An antibody Fv against a DUF3293 domain-containing protein

The binder covers a surface where a helical stretch meets several strands and their neighbouring loops, on a DUF3293 domain-containing protein from Commensalibacter. Methionines and aromatic rings lie here among polar and charged side chains.

Target sequence: MAGILPPTAKINVAYRQSIYQAGSVVSQIGHYPKGIPRHLNKSILVMLSAYNPGGRLKPLGWNMRMMQKLEQYLYHYEYFTGTGSLKEISEPLFMVNIPVSKAILLARKFRQNAIVVIRSQRRSALVFLA

Starting design: VH: EVQLVQSGAEVKKPGSSVKVSCKASGGTFSDSIISWVRQAPGQGLEWMGAIDAGDGDTNYAQKFQGRVTITADESTSTAYMELSSLRSEDTAVYYCARSIKTPPYLHYWGQGTLVTVSS VL: NFMLTQPHSVSESPGKTVTISCTRSSGGKRTDPIQWYQQRPGSAPTTVIYENNKRASGVPDRFSGSIDSSSNSASLTISGLKTEDEADYYCQSYSYSKLELIFGGGTKLTVL

The two are predicted to dock like this:
């Protein structure tokens, strides 16, 4: 949701209150995900974005170009587009079947605060990037 | 409340150009993407292009590349679509539509502008 | 770029449930968020569903959206069908690779 910043109680609460959707998957941090397609039941899925790096508001067109650049790195993976939403506000993201270590490198390249790790039968986890 | 009011119907000859306006009210104009969508009689919706009112960046559908120009004037909160080298198959209703969220969803639609291209 | 394929027409009786499909024809590995628009005869389109399954303001809860990621498809479902639901329905998604909005071909819903 926001760029690279140290986690705070307010930022952590916002992430935990947000609803993450991509493809048929619906997730909330600390909760079991719903709607994982059967062929992905044994996969590790990561939600990441290029939107508003550093937590700074950017123009809509600029953000869309950053998402376009991120998508280019995802071409060879199975991925889905989606949103992270809190109340009336949503931001786009990708959910990707990708190793977590590679997802962390990509998220840092795009100066994001965190990624969401999703696995079937496990609580969805927030991984802050320092 | 967001509203989009478009300029009136136009009758044009083949080979000429048309410029349709779309005045937005409500919200912050620079926070939006304005799309132009046309619909020929009895046909479906066809996206032509869009402008990001915040940075002026434009994207055009390949079909219209070279013939369409989309602009925006922040001081009047007005977007414009100009289509050149008009042909009879360009006869259509032209809609503007505004996205307030990203990804761009067409949340608000103008009333449409009929452009008739005939000899 | 990909295409969104919809049935050309569907029909159903008042009170019944209808489902309109929207299938991505290429690009195979993902389903972008899908929007659904309603266009009654002689009117501008209006938004019914955005971000796959969220209803626009004022849209009755008998309208719902869903997606099936395994088949790259989305569906608009209208339960308790009413005669005023007779309209054309368009799905829409976007392409980050081209920064374009992509519409389906439209589905004419007839309520018998």
């Amino acid at each position: 949701m926001a760029g690279i910043l140290p986690p705070t109680a307010k930022i952590n609460v916002a992430y935990r209150q947000s609803i993450y959707q991509a493809g048929s998957v619906v997730s909330q941090i600390g909760h079991y995900p719903k709607g994982i397609p059967r062929h992905l039941n044994k996969s590790i899925l990561v939600m990441l974005s290029a939107y508003n790096p550093g937590g700074r508001l950017k123009p809509l067109g600029w953000n869309m170009r950053m998402m376009q650049k991120l998508e280019q790195y995802l071409y060879h993976y199975e991925y889905f587009t989606g949103t992270g939403s809190l109340k009336e506000i949503s931001e786009p993201l990708f959910m990707v079947n990708i190793p977590v270590s590679k997802a962390i490198l990509l998220a840092r390249k795009f100066r994001q605060n965190a990624i969401v790790v999703i696995r079937s039968q496990r609580r969805s986890a927030l991984v802050f990037l320092a | 409340e967001v509203q989009l009011v478009q300029s009136g119907a136009e009758v044009k000859k083949p080979g000429s150009s048309v410029k349709v306006s779309c005045k937005a009210s409500g919200g912050t104009f620079s926070d939006s993407i304005i799309s132009w969508v046309r619909q020929a009689p009895g046909q479906g919706l066809e996206w032509m292009g869009a402008i990001d009112a915040g940075d002026g960046d434009t994207n055009y559908a390949q079909k219209f590349q070279g013939r369409v120009t989309i602009t925006a004037d922040e001081s009047t909160s007005t977007a414009y679509m100009e289509l050149s080298s008009l042909r009879s198959e360009d006869t259509a209703v032209y809609y503007c539509a505004r996205s307030i969220k990203t990804p761009p969803y067409l949340h608000y639609w103008g009333q449409g502008t009929l452009v008739t291209v005939s000899s | 770029n990909f295409m969104l394929t919809q049935p050309h027409s569907v029909s159903e009786s008042p009170g019944k449930t209808v489902t309109i499909s929207c299938t991505r024809s290429s690009g195979g590995k993902r389903t972008d968020p899908i929007q659904w628009y309603q266009q009654r005869p002689g009117s501008a389109p209006t938004t019914v569903i955005y971000e796959n399954n969220k209803r626009a303001s004022g849209v009755p809860d008998r309208f719902s959206g869903s997606i099936d990621s395994s088949s790259n498809s989305a569906s608009l479902t209208i339960s308790g069908l009413k005669t005023e639901d007779e309209a054309d329905y368009y799905c829409q998604s976007y392409s980050y690779s081209k920064l374009e909005l992509i519409f389906g071909g439209g589905t004419k819903l007839t309520v018998l």

Numbering is sequential along each chain. Binder residues carry the prefix VH or VL, and all others belong to the target. Every structure is a computed prediction, and every effect is calculated from its interface rather than measured. Each variant is compared with the baseline, the best design so far.

VH P103->V, in CDR-H3, leaves predicted affinity about the same. The proline rests on P92, whereas valine rests on nearby S90, and VL T31 and VL P33 lose contacts with T81. The baseline keeps proline.

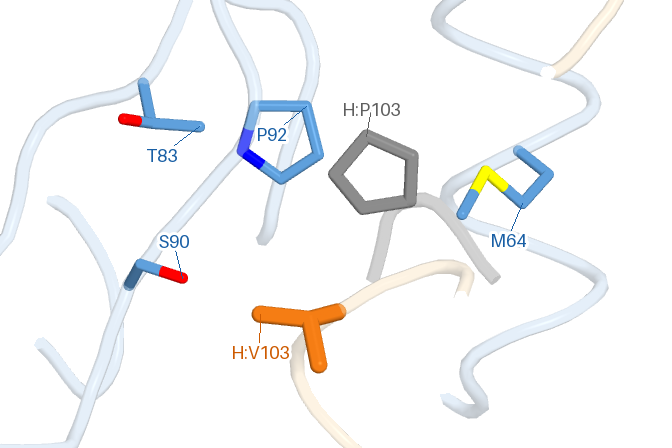
VH P103->V, with the old side chain in gray, the new one in orange, and target residues M64, T83, S90 and P92 in blue. Only one of the repeated predictions is pictured each time, with dashes for its possible hydrogen bonds; only those that persist from model to model count as bonds in the text.

With VL L99->H, in CDR-L3, predicted affinity decreases. Leucine lies against M64 and Q68 on the helix, and the variant cannot be placed reliably. The more polar histidine probably suits this patch less well, and leucine stays.

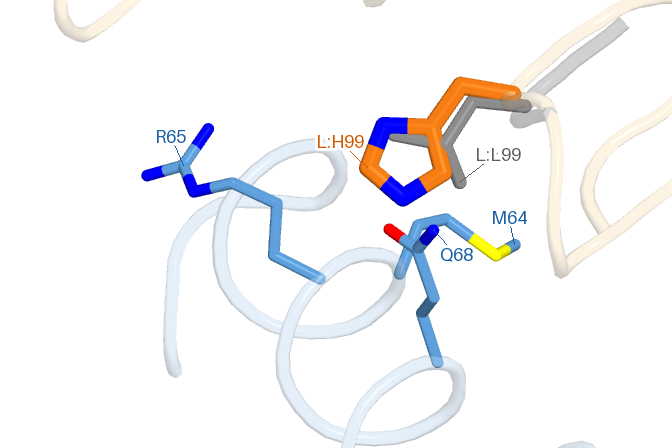
VL L99->H beside target M64, R65 and Q68.

The predicted effect of VL Y96->A, also in CDR-L3, is strongly negative. The tyrosine sits among M64, M67, T81 and F94, spanning helix and strands, while its backbone hydrogen-bonds to Q68. Alanine yields no dependable model of the complex, presumably because a methyl group leaves this largely hydrophobic site unfilled. The edit is dropped.

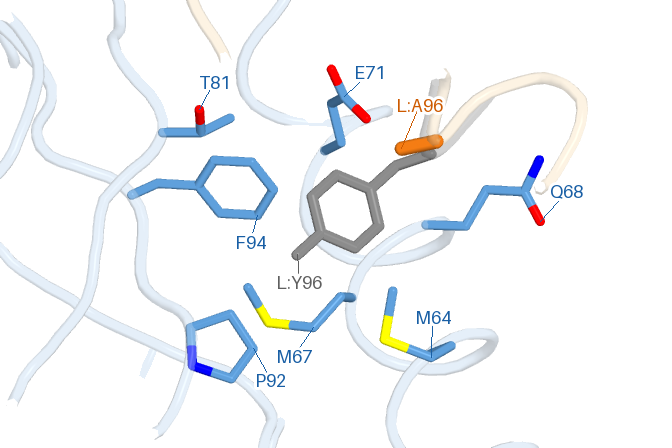
VL Y96->A among target M64, M67, Q68, T81 and F94.

VH D55->E, in CDR-H2, decreases predicted affinity and is not kept. The aspartate has no consistent target partner, and the variant's binding position is uncertain. The contacts do not explain why a longer side chain of the same charge matters.

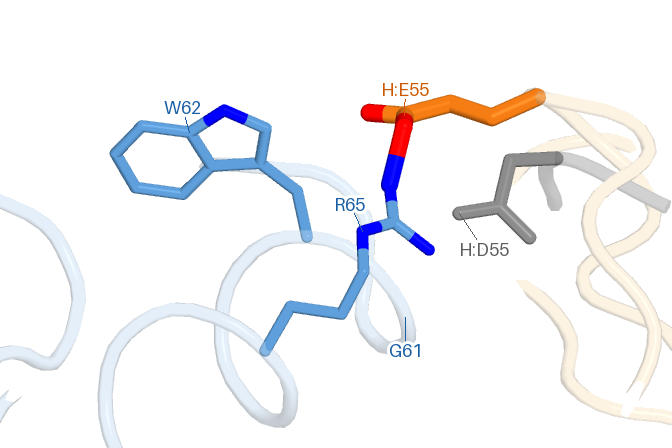
VH D55->E near target G61, W62 and R65.

For VL Y96->F, the predicted effect is positive. Phenylalanine retains the packing against M64, M67, T81 and F94 and adds P92, although its backbone bond to Q68 is absent, as is that of VL T31 to T81. Elsewhere, VH D55 forms a salt bridge with R65, VH D57 touches R65, and VL Y94 meets M64. The site seems to prefer a ring without the polar hydroxyl. This variant becomes the baseline.

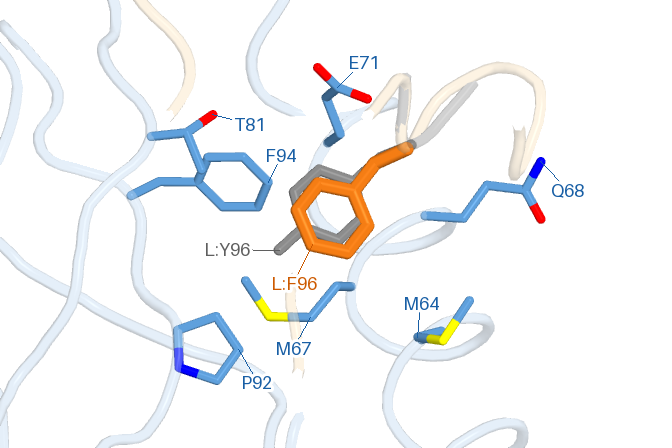
VL Y96->F among target M64, M67, T81, P92 and F94.

Predicted affinity decreases sharply with VL S95->D, in CDR-L3. The serine makes no lasting target contact, and the variant has no trustworthy placement. A new charge beside VL F96 might disturb the loop, but the contacts cannot show this. Serine remains.

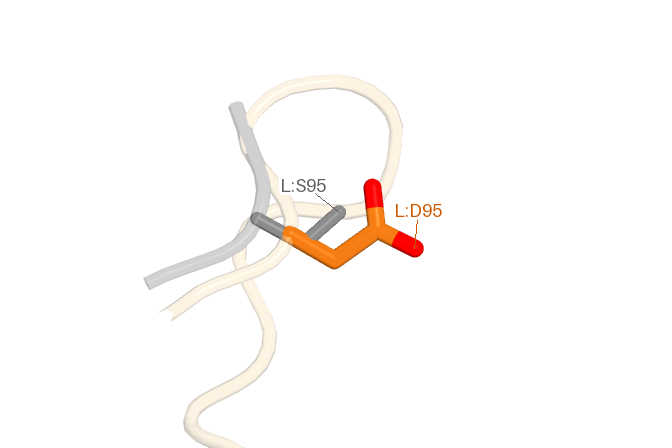
VL S95->D, with no target residue close enough to draw.

VH K101->I, in CDR-H3, has a strongly negative predicted effect and is discarded. Lysine only grazes L60 and E88, and the isoleucine complex cannot be modelled with confidence. Lost attraction to E88 or an altered loop shape could contribute, though such light contacts leave the cause open.

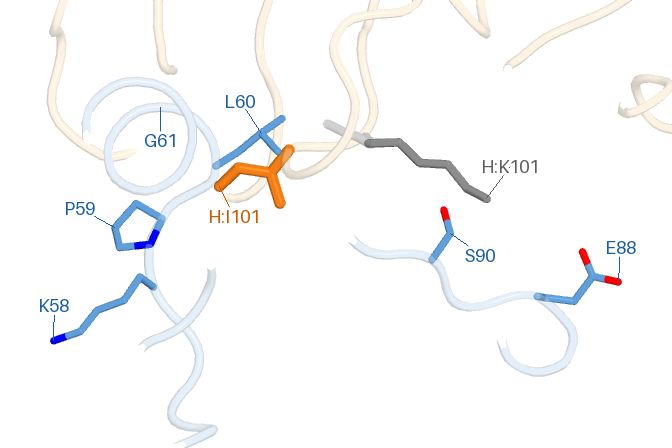
VH K101->I, laid onto the earlier design's pose, near target K58, L60, E88 and S90.

With VL P33->Q, in CDR-L1, predicted affinity increases greatly. Proline simply leans on T81, whereas glutamine bonds to T81 through its backbone, lies against G82 and hydrogen-bonds to T83. Unlike proline, it has a backbone NH and a polar side chain, both plausible matches for this strand. VL K29 also gains a backbone pairing with Y79 and contact with Y77, and VL R30 reaches T81, while VH D52 loses G61 and VH D55 loses its salt bridge. The edit is carried forward.

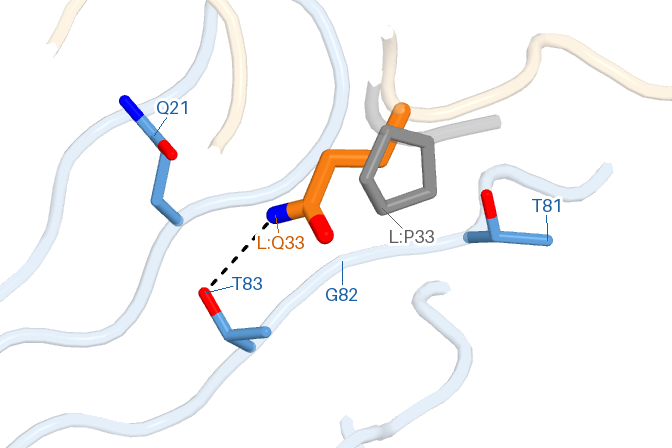
VL P33->Q alongside target Q21, T81, G82 and T83.

VH P104->T, in CDR-H3, has a positive predicted effect and joins the baseline. Proline presses against M64, which threonine merely brushes. Framework residue VL S69 gains contact with P37, and VH T102 loses contact with S90. The local contacts do not explain the gain, though removing proline may let the loop settle differently.

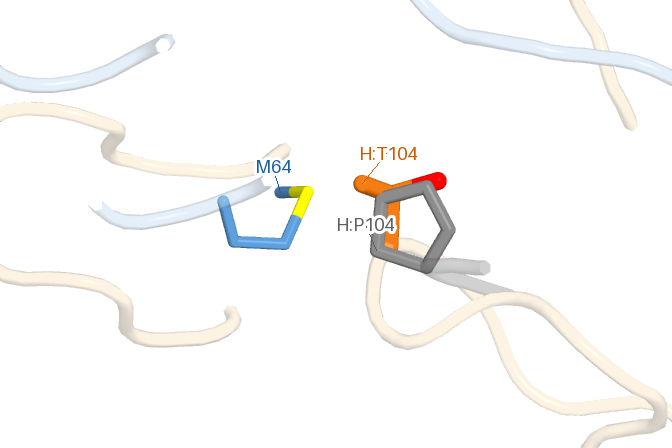
VH P104->T next to target M64.

Predicted affinity is essentially unchanged by VH T102->N, in the same loop. Threonine skims L60, while asparagine hydrogen-bonds to S90, as VH Y105 now does too. VL S69 loses P37. The new bonds may only offset that loss and the cost of displacing water, and threonine is retained.

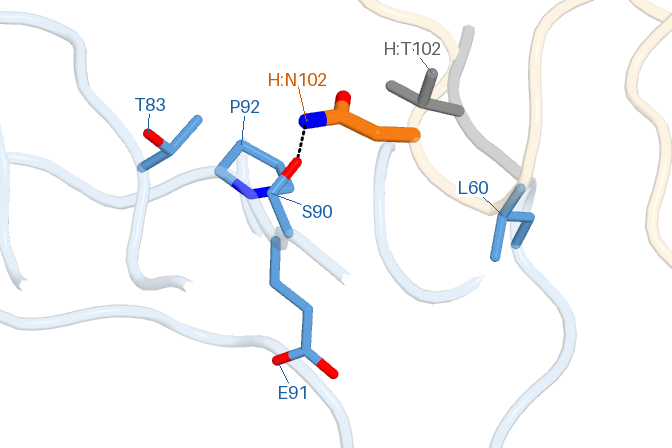
VH T102->N near target L60, T83, S90 and P92.

VL F96->L decreases predicted affinity. Leucine keeps M67, F94 and the backbone bond to Q68, which is present again in the baseline, but trades packing against M64 and T81 for Q68 and E71. VL L99 also loses M64, and VL S69 loses P37. Hydrophobicity alone appears insufficient where a flat ring spans the site, so phenylalanine stays.

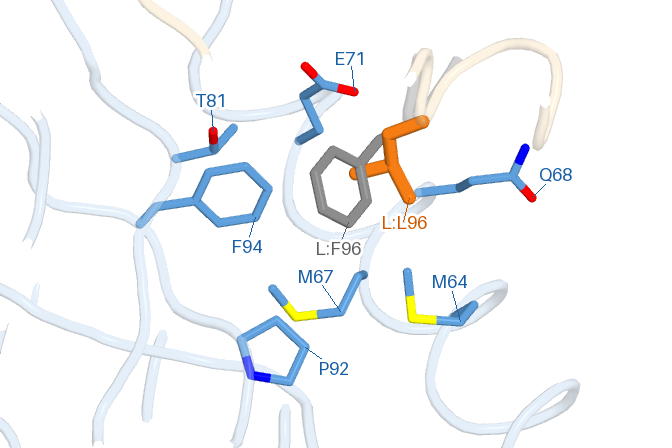
VL F96->L among target M64, M67, Q68, E71, T81 and F94.

The predicted effect of VH P103->T is neutral, and the baseline stands. Proline now lies against L60 and M64, and threonine does the same. Together with the valine result, this suggests that several compact side chains can serve here.

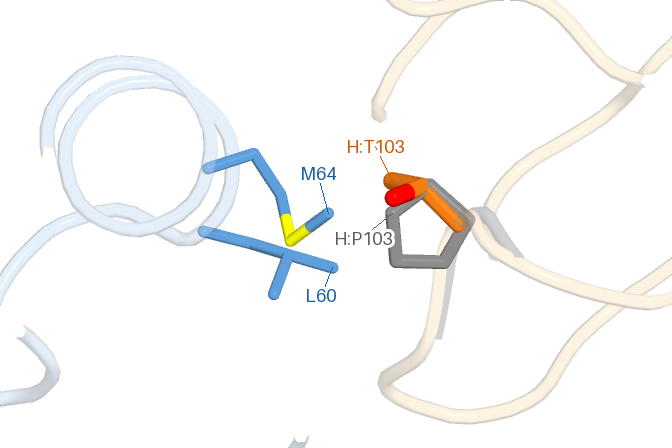
VH P103->T beside target L60 and M64.

VL R30->I, in CDR-L1, brings a large decrease in predicted affinity. Arginine forms a salt bridge with E71 and lies along Y79 and T81, while isoleucine finds no stable partner. VL K29 loses its hydrogen bonds to H76 and Y79 and its contact with Y77. New salt bridges from VL K29 to E78 and VH D55 to R65 do not compensate. The long, charged arginine probably helps seat the whole loop, and it is kept.

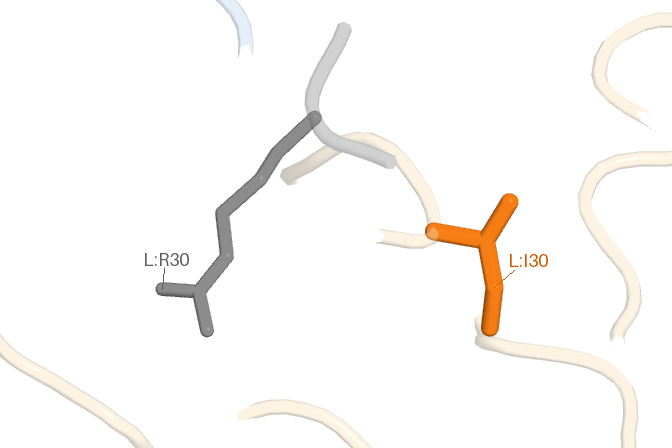
VL R30->I, with the old binder laid onto the new pose and no target residue close enough to draw.

At the adjacent position, VL T31->I has a negative predicted effect. Threonine pairs its backbone with those of Y79 and T81 and rests on F80, whereas isoleucine hardly reaches F80. VL G28 replaces VL K29 in pairing with Y79, suggesting that the bulkier side chain shifts the loop out of register with the strand. The edit is not adopted.

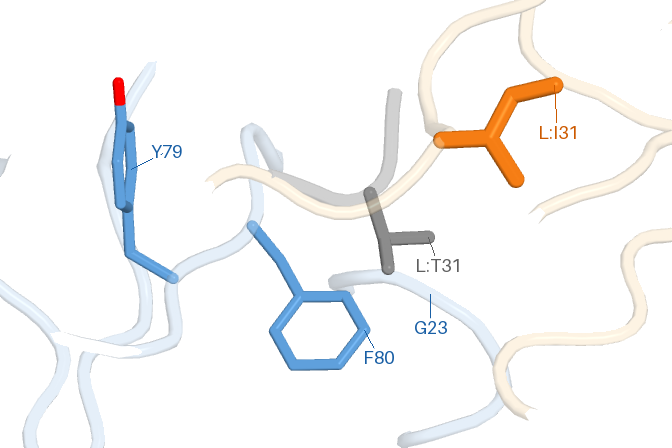
VL T31->I near target G23, Y79 and F80.

VL D32->Q, also in CDR-L1, makes little difference to predicted affinity, so aspartate stays. Both residues only brush T81. VL R30 loses its E71 salt bridge and T81 packing but hydrogen-bonds to Y79, and VL Q33 gains packing against T81. That salt bridge therefore seems replaceable when arginine keeps another hold on the target.

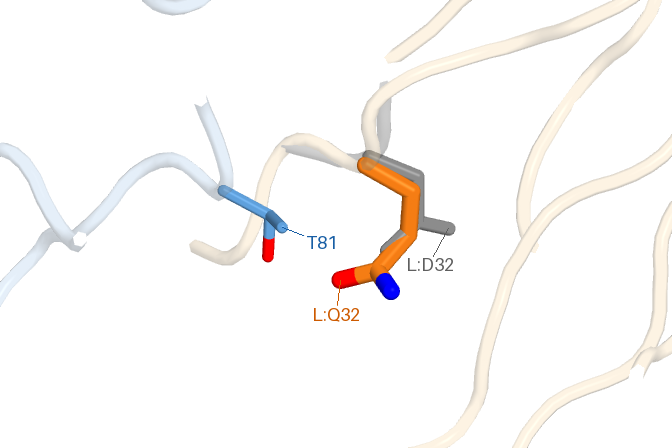
VL D32->Q next to target T81.

With VH T104->L, predicted affinity holds about level. Threonine's faint contact with M64 gives way to leucine packing against P92, and the baseline is unchanged. The similar showing of two unlike side chains suggests that the earlier gain comes from removing proline.

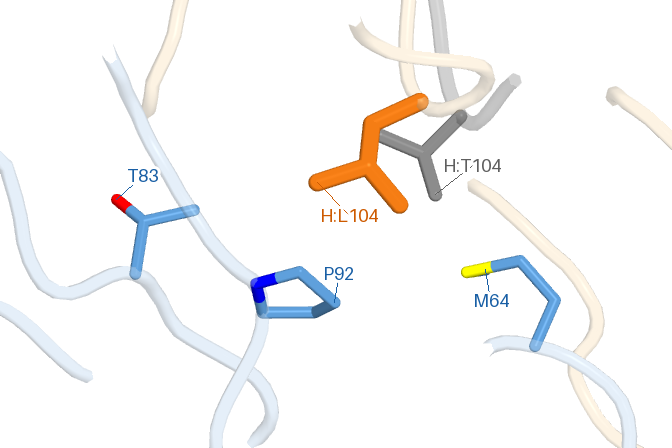
VH T104->L near target M64, T83 and P92.

The best design overall carries VL Y96->F, VL P33->Q and VH P104->T. Its predicted affinity is far higher than that of the starting design, and its interface is modelled with confidence.

Final design: VH: EVQLVQSGAEVKKPGSSVKVSCKASGGTFSDSIISWVRQAPGQGLEWMGAIDAGDGDTNYAQKFQGRVTITADESTSTAYMELSSLRSEDTAVYYCARSIKTPTYLHYWGQGTLVTVSS VL: NFMLTQPHSVSESPGKTVTISCTRSSGGKRTDQIQWYQQRPGSAPTTVIYENNKRASGVPDRFSGSIDSSSNSASLTISGLKTEDEADYYCQSYSFSKLELIFGGGTKLTVL

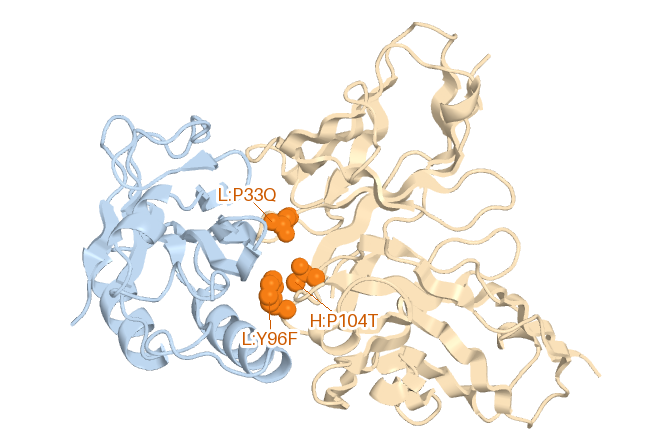
The whole final complex, with the target in pale blue, the binder in pale orange, and side chains that differ from the start as orange spheres.

The predictions favor an interface carried mainly by two VL loops. In CDR-L3, they favor an aromatic ring at VL 96, best of those tried as phenylalanine, against M64, M67, T81 and F94, with nonpolar VL L99 on the helix. In CDR-L1, they favor backbone bonding along Y79 to T81, supported by arginine at VL 30, threonine at VL 31 and glutamine at VL 33. CDR-H3 tolerates the alternatives tried at VH 102 and 103, and threonine or leucine at VH 104.

The predictions argue against proline at VL 33 or VH 104, alanine or leucine at VL 96, histidine at VL 99, and isoleucine at VL 30 or 31. They also favor keeping VL S95, VH K101 and VH D55, where the edits tried are costly even though these residues have little direct contact with the target.